Nanobody replacements against a bacterial acyltransferase

The nanobody covers a surface of strands and loops toward the C-terminal end of a bacterial acyltransferase sequence, where prolines and aromatic side chains lie among charged ones. All structures and outcomes here are predicted by computation, and none is measured.

Target sequence: MNSVTIESDILLAVFVHITDHSHEYRKVGLPIRIQSVFSKGPVVIKKGAWLAFGCHVLSGVTVGEYSVVAANSVVTKDVPPYSVVAGNPAHIVSAYDFEEKCWKRVEKSAKG

Starting nanobody: EVQLVESGGGLVQAGGSLRLSCVASGIIVRKAALAWYRQPPGNERDWVATINSDNIFYADSVKGRFTVSRDNAKNTLYLQMNSLEPEDTATYYCWDILRQIWGQGTLVTVSS

Predicted complex (target, then binder):
């Protein structure tokens, strides 16, 4: 088992799930139930983050300072500071623009 | 249109250093929210660092070893990578966060 660290000024909504471990499954020919438990590392929730209703944070993830995990999202990778992520798997949907001092939605990825 | 072109990758011994460049056109690097990502072989892209106006953020795994800077006259973003380890082996990408535009990537291989 690893650890979960939660810094100051965090807002955790209802039904937020944080796990610091998972079950090994990649050995073909062995039943999954007998394969070991593993972790990609500790989970760290940096100061000022907001984890919204029903989101999940997996092992080894750092949720950056003043970031937002949208409702029902599954966070499988680090969330950069001052970013909003959404989806399963979660991806950046908006970020704070320090030059203009406002939050902006990311543009759609129109290029293939 | 916006284009990002990375260069400076190569083969380096563990403990060595490299400096990557990302030359931008169609945006002003000083004003853009830009990030470095890396994709280790066989894995997904991982966040490395963000520069957003005068604010610079680093992933915990690279803090103290990697430094982001820019040269406004050349409209170029840099990633100085020191104390390189084999785990830093990856294709490194420059990314415009809000416009969702990636460069082509530059391969860094760190041998033991």
């Amino acid at each position: 088992m690893n650890s979960v660290t939660i810094e100051s000024d965090i807002l955790l909504a209802v039904f937020v799930h944080i796990t610091d471990h998972s079950h090994e499954y990649r050995k073909v020919g062995l039943p999954i139930r007998i394969q070991s438990v593993f972790s990609k590392g500790p989970v760290v929730i940096k100061k000022g983050a907001w984890l919204a209703f029903g989101c999940h944070v997996l092992s080894g993830v750092t949720v950056g300072e003043y970031s937002v995990v949208a409702a029902n999202s599954v966070v499988t990778k680090d969330v950069p500071p001052y970013s909003v992520v959404a989806g399963n798997p979660a991806h950046i949907v908006s970020a704070y623009d320090f030059e203009e001092k406002c939050w902006k939605r990311v543009e759609k990825s129109a290029k293939g | 249109e916006v284009q990002l072109v990375e260069s400076g990758g190569g083969l380096v011994q563990a403990g060595g250093s490299l400096r990557l460049s990302c030359v931008a056109s169609g945006i002003i690097v000083r004003k853009a929210a830009l990030a470095w990502y890396r994709q280790p072989p066989g894995n997904e892209r991982d966040w490395v660092a963000t520069i957003n106006s005068d604010n610079i953020f680093y992933a915990d795994s690279v803090k103290g070893r990697f430094t982001v800077s820019r040269d406004n006259a050349k409209n170029t973003l840099y990633l100085q990578m020191n104390s390189l380890e084999p785990e830093d082996t990856a294709t490194y990408y420059c990314w415009d966060i809000l416009r969702q535009i990636w460069g082509q990537g530059t391969l860094v291989t760190v041998s033991s």

Numbering runs sequentially along each chain and follows no antibody scheme. At the start, the binder's CDR2 loop lies against target P81, Y82 and Y96 to E99, while CDR3 meets target I92, K104, V106 and E107. Each trial is compared with the template, the best design so far, and every replacement is in the binder.

1. R99->D changes a CDR3 arginine that rests against target E107. The variant scores far below the template. No reliable pose emerges, possibly because a negative charge now replaces a positive one beside the glutamate.

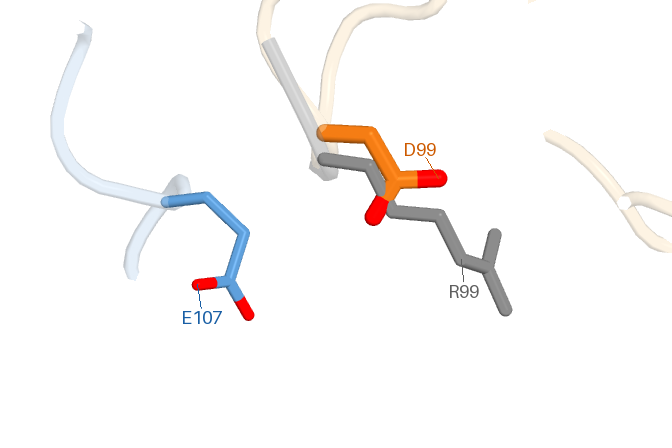
R99->D near target E107, with the old side chain gray, the new one orange and target residues blue. Dashes in these pictures mark polar contacts in a single prediction; only those that persist from model to model count as bonds in the text.

2. N52->F/R99->H alters both loops. In CDR2, N52 hydrogen-bonds to the backbone of target Y96 and F98 and leans on F98, while R99 contacts target E107. The calculation strongly disfavors the pair. The binder's placement becomes uncertain; phenylalanine cannot make the asparagine's hydrogen bonds, but the histidine may also contribute.

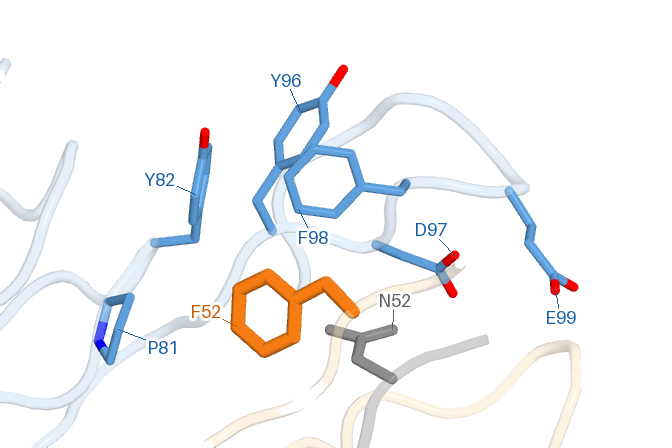
N52->F with target Y96, D97, F98 and E99.

3. R99->N puts a neutral amide in place of the arginine against target E107. The modelled interaction gets weaker. N99 only grazes E107, although binder K31 gains contact with target E99. With aspartate faring worse still, arginine's reach and positive charge seem useful here.

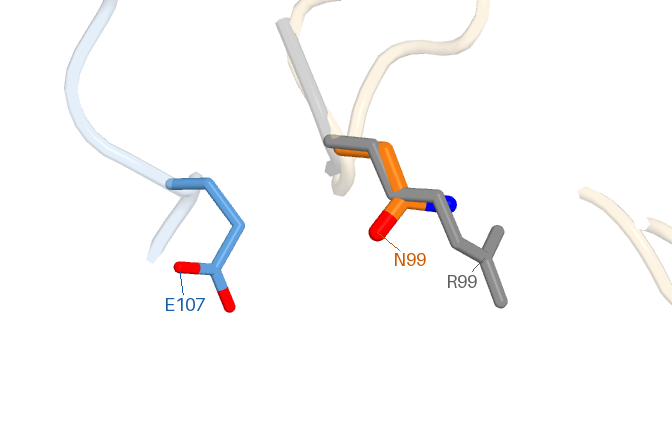
R99->N with target E107.

4. N55->W/W95->Y changes a CDR2 residue touching target F98 and a CDR3 residue touching target I92. This design scores above the template and takes its place. W55 still lies against F98, whereas Y95 has no persistent target contact. The broad indole may cover the phenyl ring better, but neither replacement is tested alone.

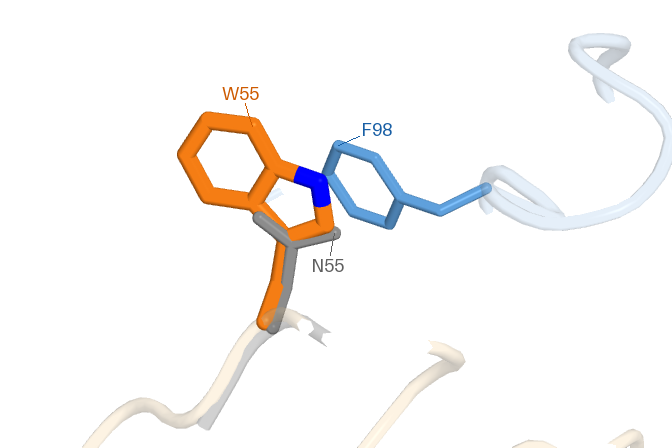
N55->W with target F98.

5. N52->F/F57->L changes the asparagine bonded to the target backbone and a CDR2 ring that now touches target E65, P81, Y82 and F98. The combination is computed to be highly unfavorable. No dependable pose remains, perhaps through loss of the hydrogen bonds, the ring, or both.

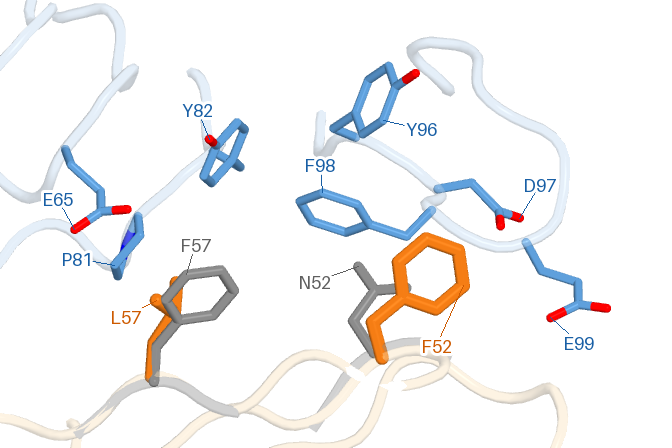
N52->F/F57->L laid onto the template's pose, with target P81, Y82, Y96 and F98.

6. F57->N exchanges that same ring, seated against target E65, P81, Y82 and F98, for a small polar group. The variant falls far below the template in score. Its pose is unresolved, which suggests that this largely hydrophobic patch needs a broad nonpolar partner.

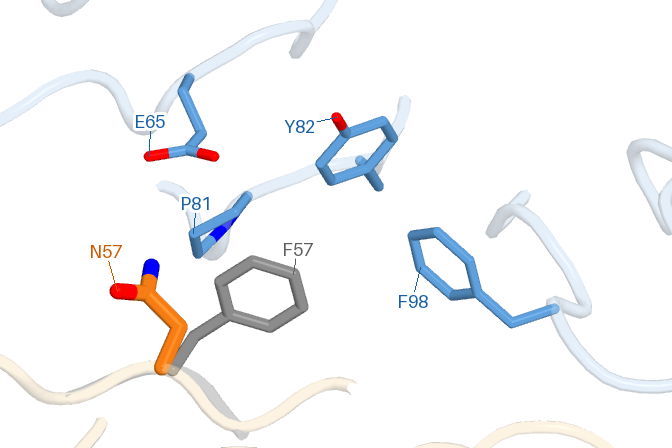
F57->N laid onto the template's pose, with target E65, P81, Y82 and F98.

7. F57->Y adds a hydroxyl to the ring contacting target E65, P81, Y82 and F98. It is heavily disfavored by the calculation. The model cannot place the binder with confidence, so aromatic character alone appears insufficient. The hydroxyl may be crowded or buried without a partner.

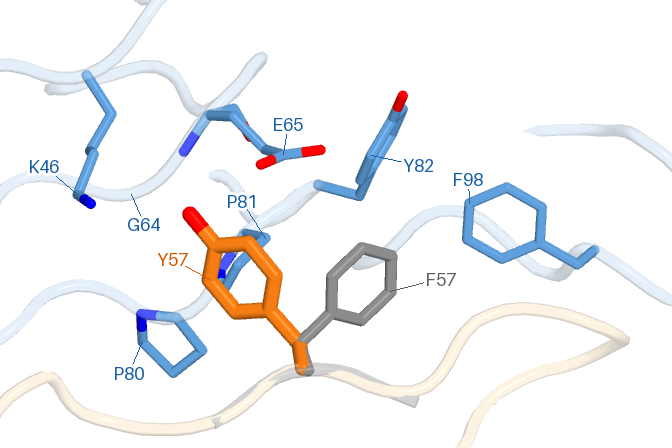
F57->Y laid onto the template's pose, with target E65, P81, Y82 and F98.

8. A59->D/I97->F changes a CDR2 alanine that brushes target D78 and a CDR3 isoleucine resting on target I92. The modelled interaction gets much weaker. There is no trustworthy pose to inspect, and either repulsion from D78 or crowding at I92 could be responsible.

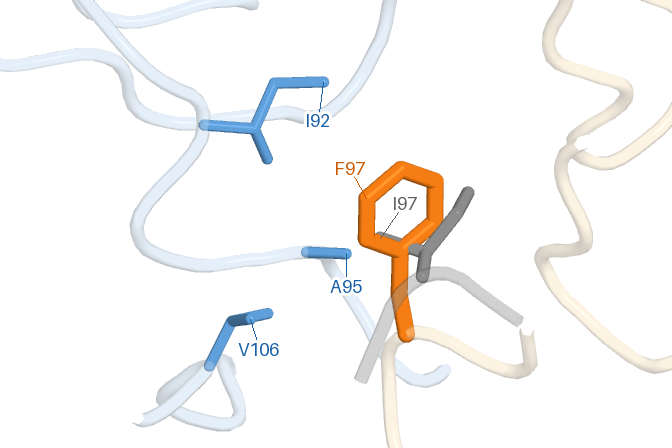
I97->F with target I92, A95 and V106.

9. Q100->L makes a CDR3 side chain against target V106 nonpolar. The result scores far below the template. L100 touches V106 and also target S109, but binder N52 loses its hydrogen bond to the backbone of target F98. The binder may shift slightly, though the local contacts do not explain so large a drop.

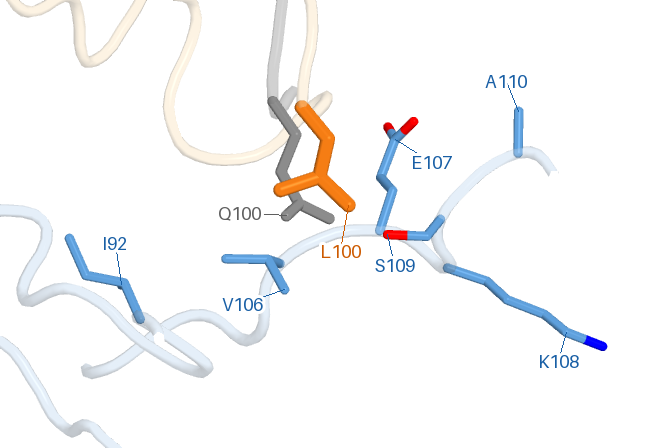
Q100->L with target V106, E107 and S109.

10. N52->I/F57->L places aliphatic side chains where N52 bonds to the backbone of target Y96 and F98 and where F57 meets target E65, P81, Y82 and F98. The calculation disfavors this by a wide margin. No convincing pose is found. As in trial 5, amide and ring disappear together, so their effects cannot be separated.

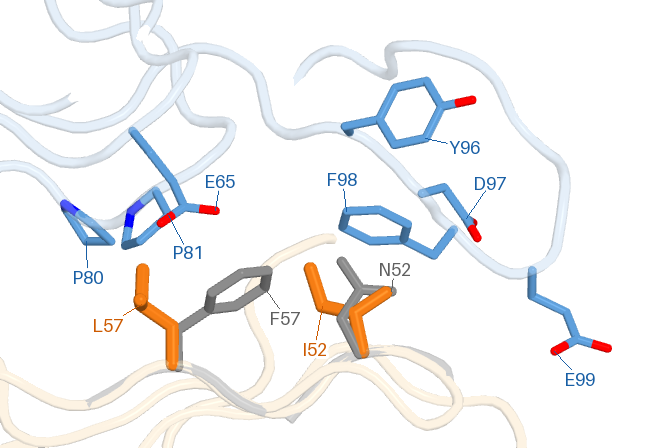
N52->I/F57->L laid onto the template's pose, with target P81, Y96 and F98.

11. F57->Y/R99->W changes the ring on target E65, P81, Y82 and F98 along with the arginine, which in this template hardly reaches target E107. The pair is computed to be very unfavorable. The pose is again uncertain, as with Y57 alone, so little is learned about the tryptophan.

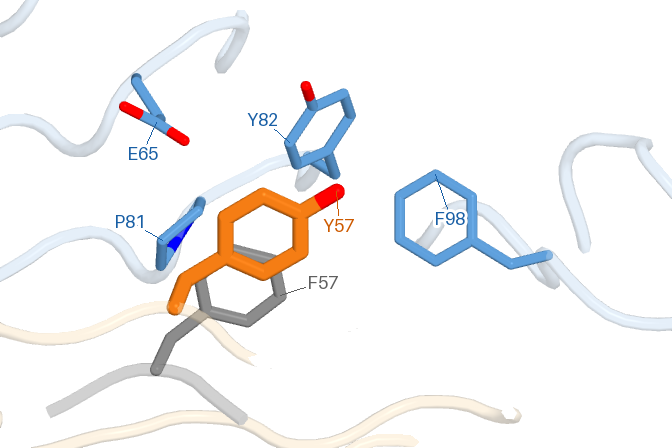
F57->Y with target E65, P81, Y82 and F98.

12. N52->Q/L98->F lengthens the amide bonded to the backbone of target Y96 and F98. It also enlarges a CDR3 leucine that lies against target K104 and V106 and shares a backbone hydrogen bond with target E107. The modelled interaction gets stronger, and this becomes the template. Q52 keeps its hydrogen bonds and adds contact with target D97. Binder F98 keeps the leucine's contacts and extends to target A95 and D97, while binder S53 loses touch with target F98. Fuller packing with the hydrogen bonds intact is a plausible cause, though neither replacement can take sole credit.

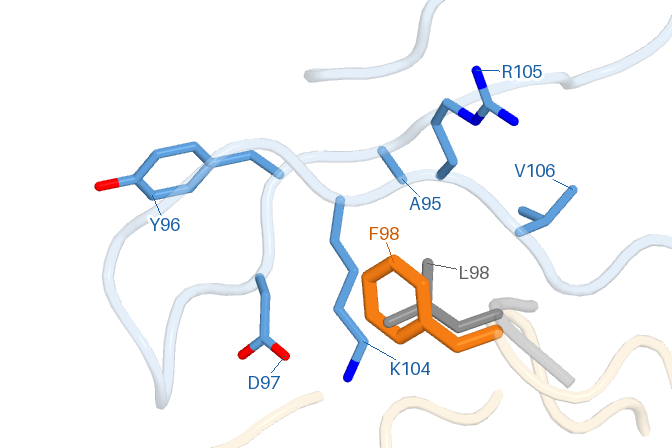
L98->F with target A95, D97, K104 and V106.

13. F57->V/F98->E removes the binder ring on target P81, Y82 and F98 and the one on target A95, D97, K104 and V106. The design scores far below the template. It has no reliable pose. Valine may cover too little surface, and glutamate would bring negative charge close to target D97.

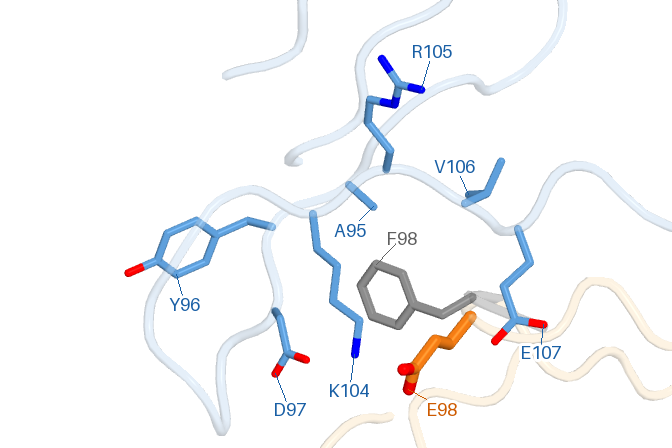
F98->E laid onto the template's pose, with target A95, D97, K104 and V106.

14. Q100->N shortens a side chain that touches target V106 and, in this template, hydrogen-bonds to the backbone of target E107. The calculation favors it, making it the new template. N100 preserves both interactions, and framework residue E44 gains a hydrogen bond to target T76. The shorter amide may let the binder settle better, but the local contacts alone do not show why.

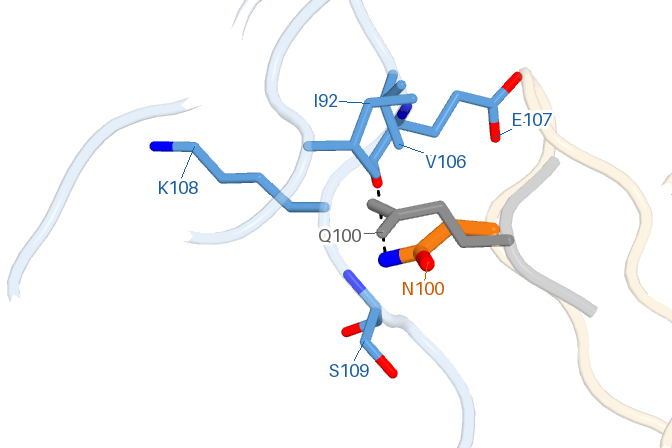
Q100->N with target V106, E107 and S109.

15. Q52->I/F98->H changes the amide bonded to the backbone of target Y96 and F98, and the binder ring now against target A95, D97 and K104. The pair is computed to be unfavorable. I52 retains only its packing on target F98. H98 keeps A95, K104 and the backbone bond to target E107, and bonds to the K104 backbone, but neither new residue touches D97. Binder D46 gains a salt bridge to target K77, while E44 loses its bond to target T76. The new polar contacts apparently fail to repay these losses.

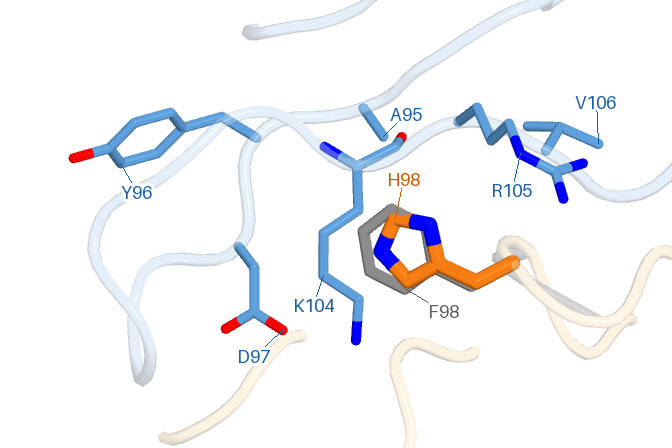
F98->H with target A95, D97 and K104.

16. F57->L/N100->T changes the ring on target P81, Y82 and F98 and the amide that touches target V106 and bonds to the E107 backbone. The modelled interaction becomes much weaker. T100 keeps those contacts and binder F98 regains target V106, but L57 no longer reaches target F98, and the bond from E44 to target T76 disappears. Losing the ring is the likelier cause given the other results at 57, although threonine is not tested separately.

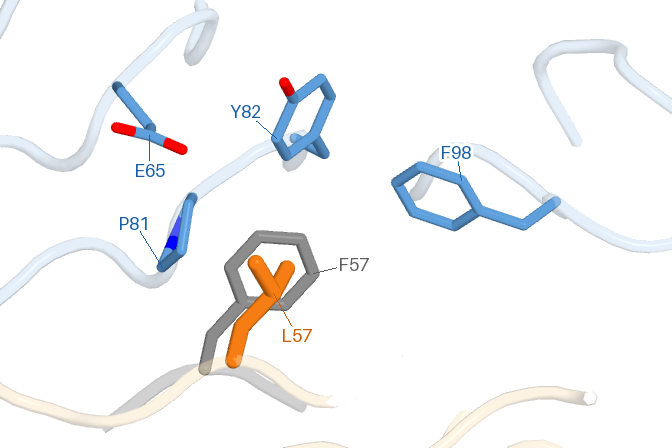
F57->L with target P81, Y82 and F98.

The best design overall comes from trial 14 and carries N52->Q/N55->W/W95->Y/L98->F/Q100->N. It scores far above the starting nanobody, and its interface is predicted with confidence.

Final nanobody: EVQLVESGGGLVQAGGSLRLSCVASGIIVRKAALAWYRQPPGNERDWVATIQSDWIFYADSVKGRFTVSRDNAKNTLYLQMNSLEPEDTATYYCYDIFRNIWGQGTLVTVSS

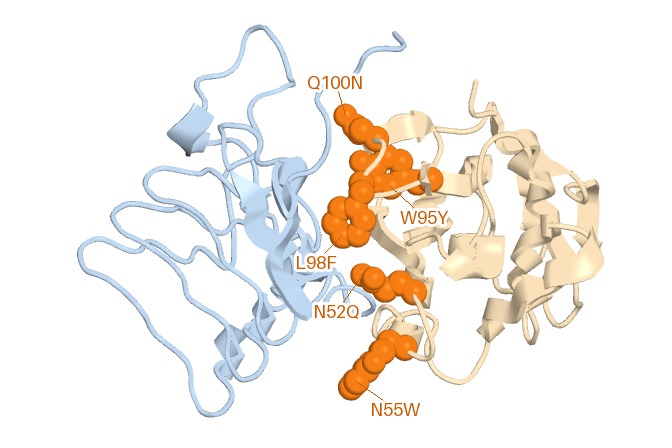
The final complex, with the target pale blue, the binder pale orange and side chains that differ from the start as orange spheres.

The predictions favor a binder that surrounds target F98 and neighboring P81 and Y82 with nonpolar rings while hydrogen-bonding to the nearby backbone. Binder position 57 needs phenylalanine, since every alternative tried, even tyrosine, belongs to a much poorer design. An amide at 52 reaches the backbone of target Y96 and F98. Glutamine there, tryptophan at 55 and phenylalanine at 98 are each favored as part of a pair, the last covering target A95, D97 and K104. At 100, asparagine is preferred beside target V106 and E107, and arginine remains the best residue tried at 99. Supporting contacts join binder S53 to target E99, W47 to target P80 and P81, D60 to target K46, and E44 to target T76.

The calculations argue against aspartate or asparagine at binder position 99 and leucine at 100. On the weaker evidence of paired replacements, they also discourage nonpolar side chains at 52, glutamate or histidine at 98, and A59->D/I97->F.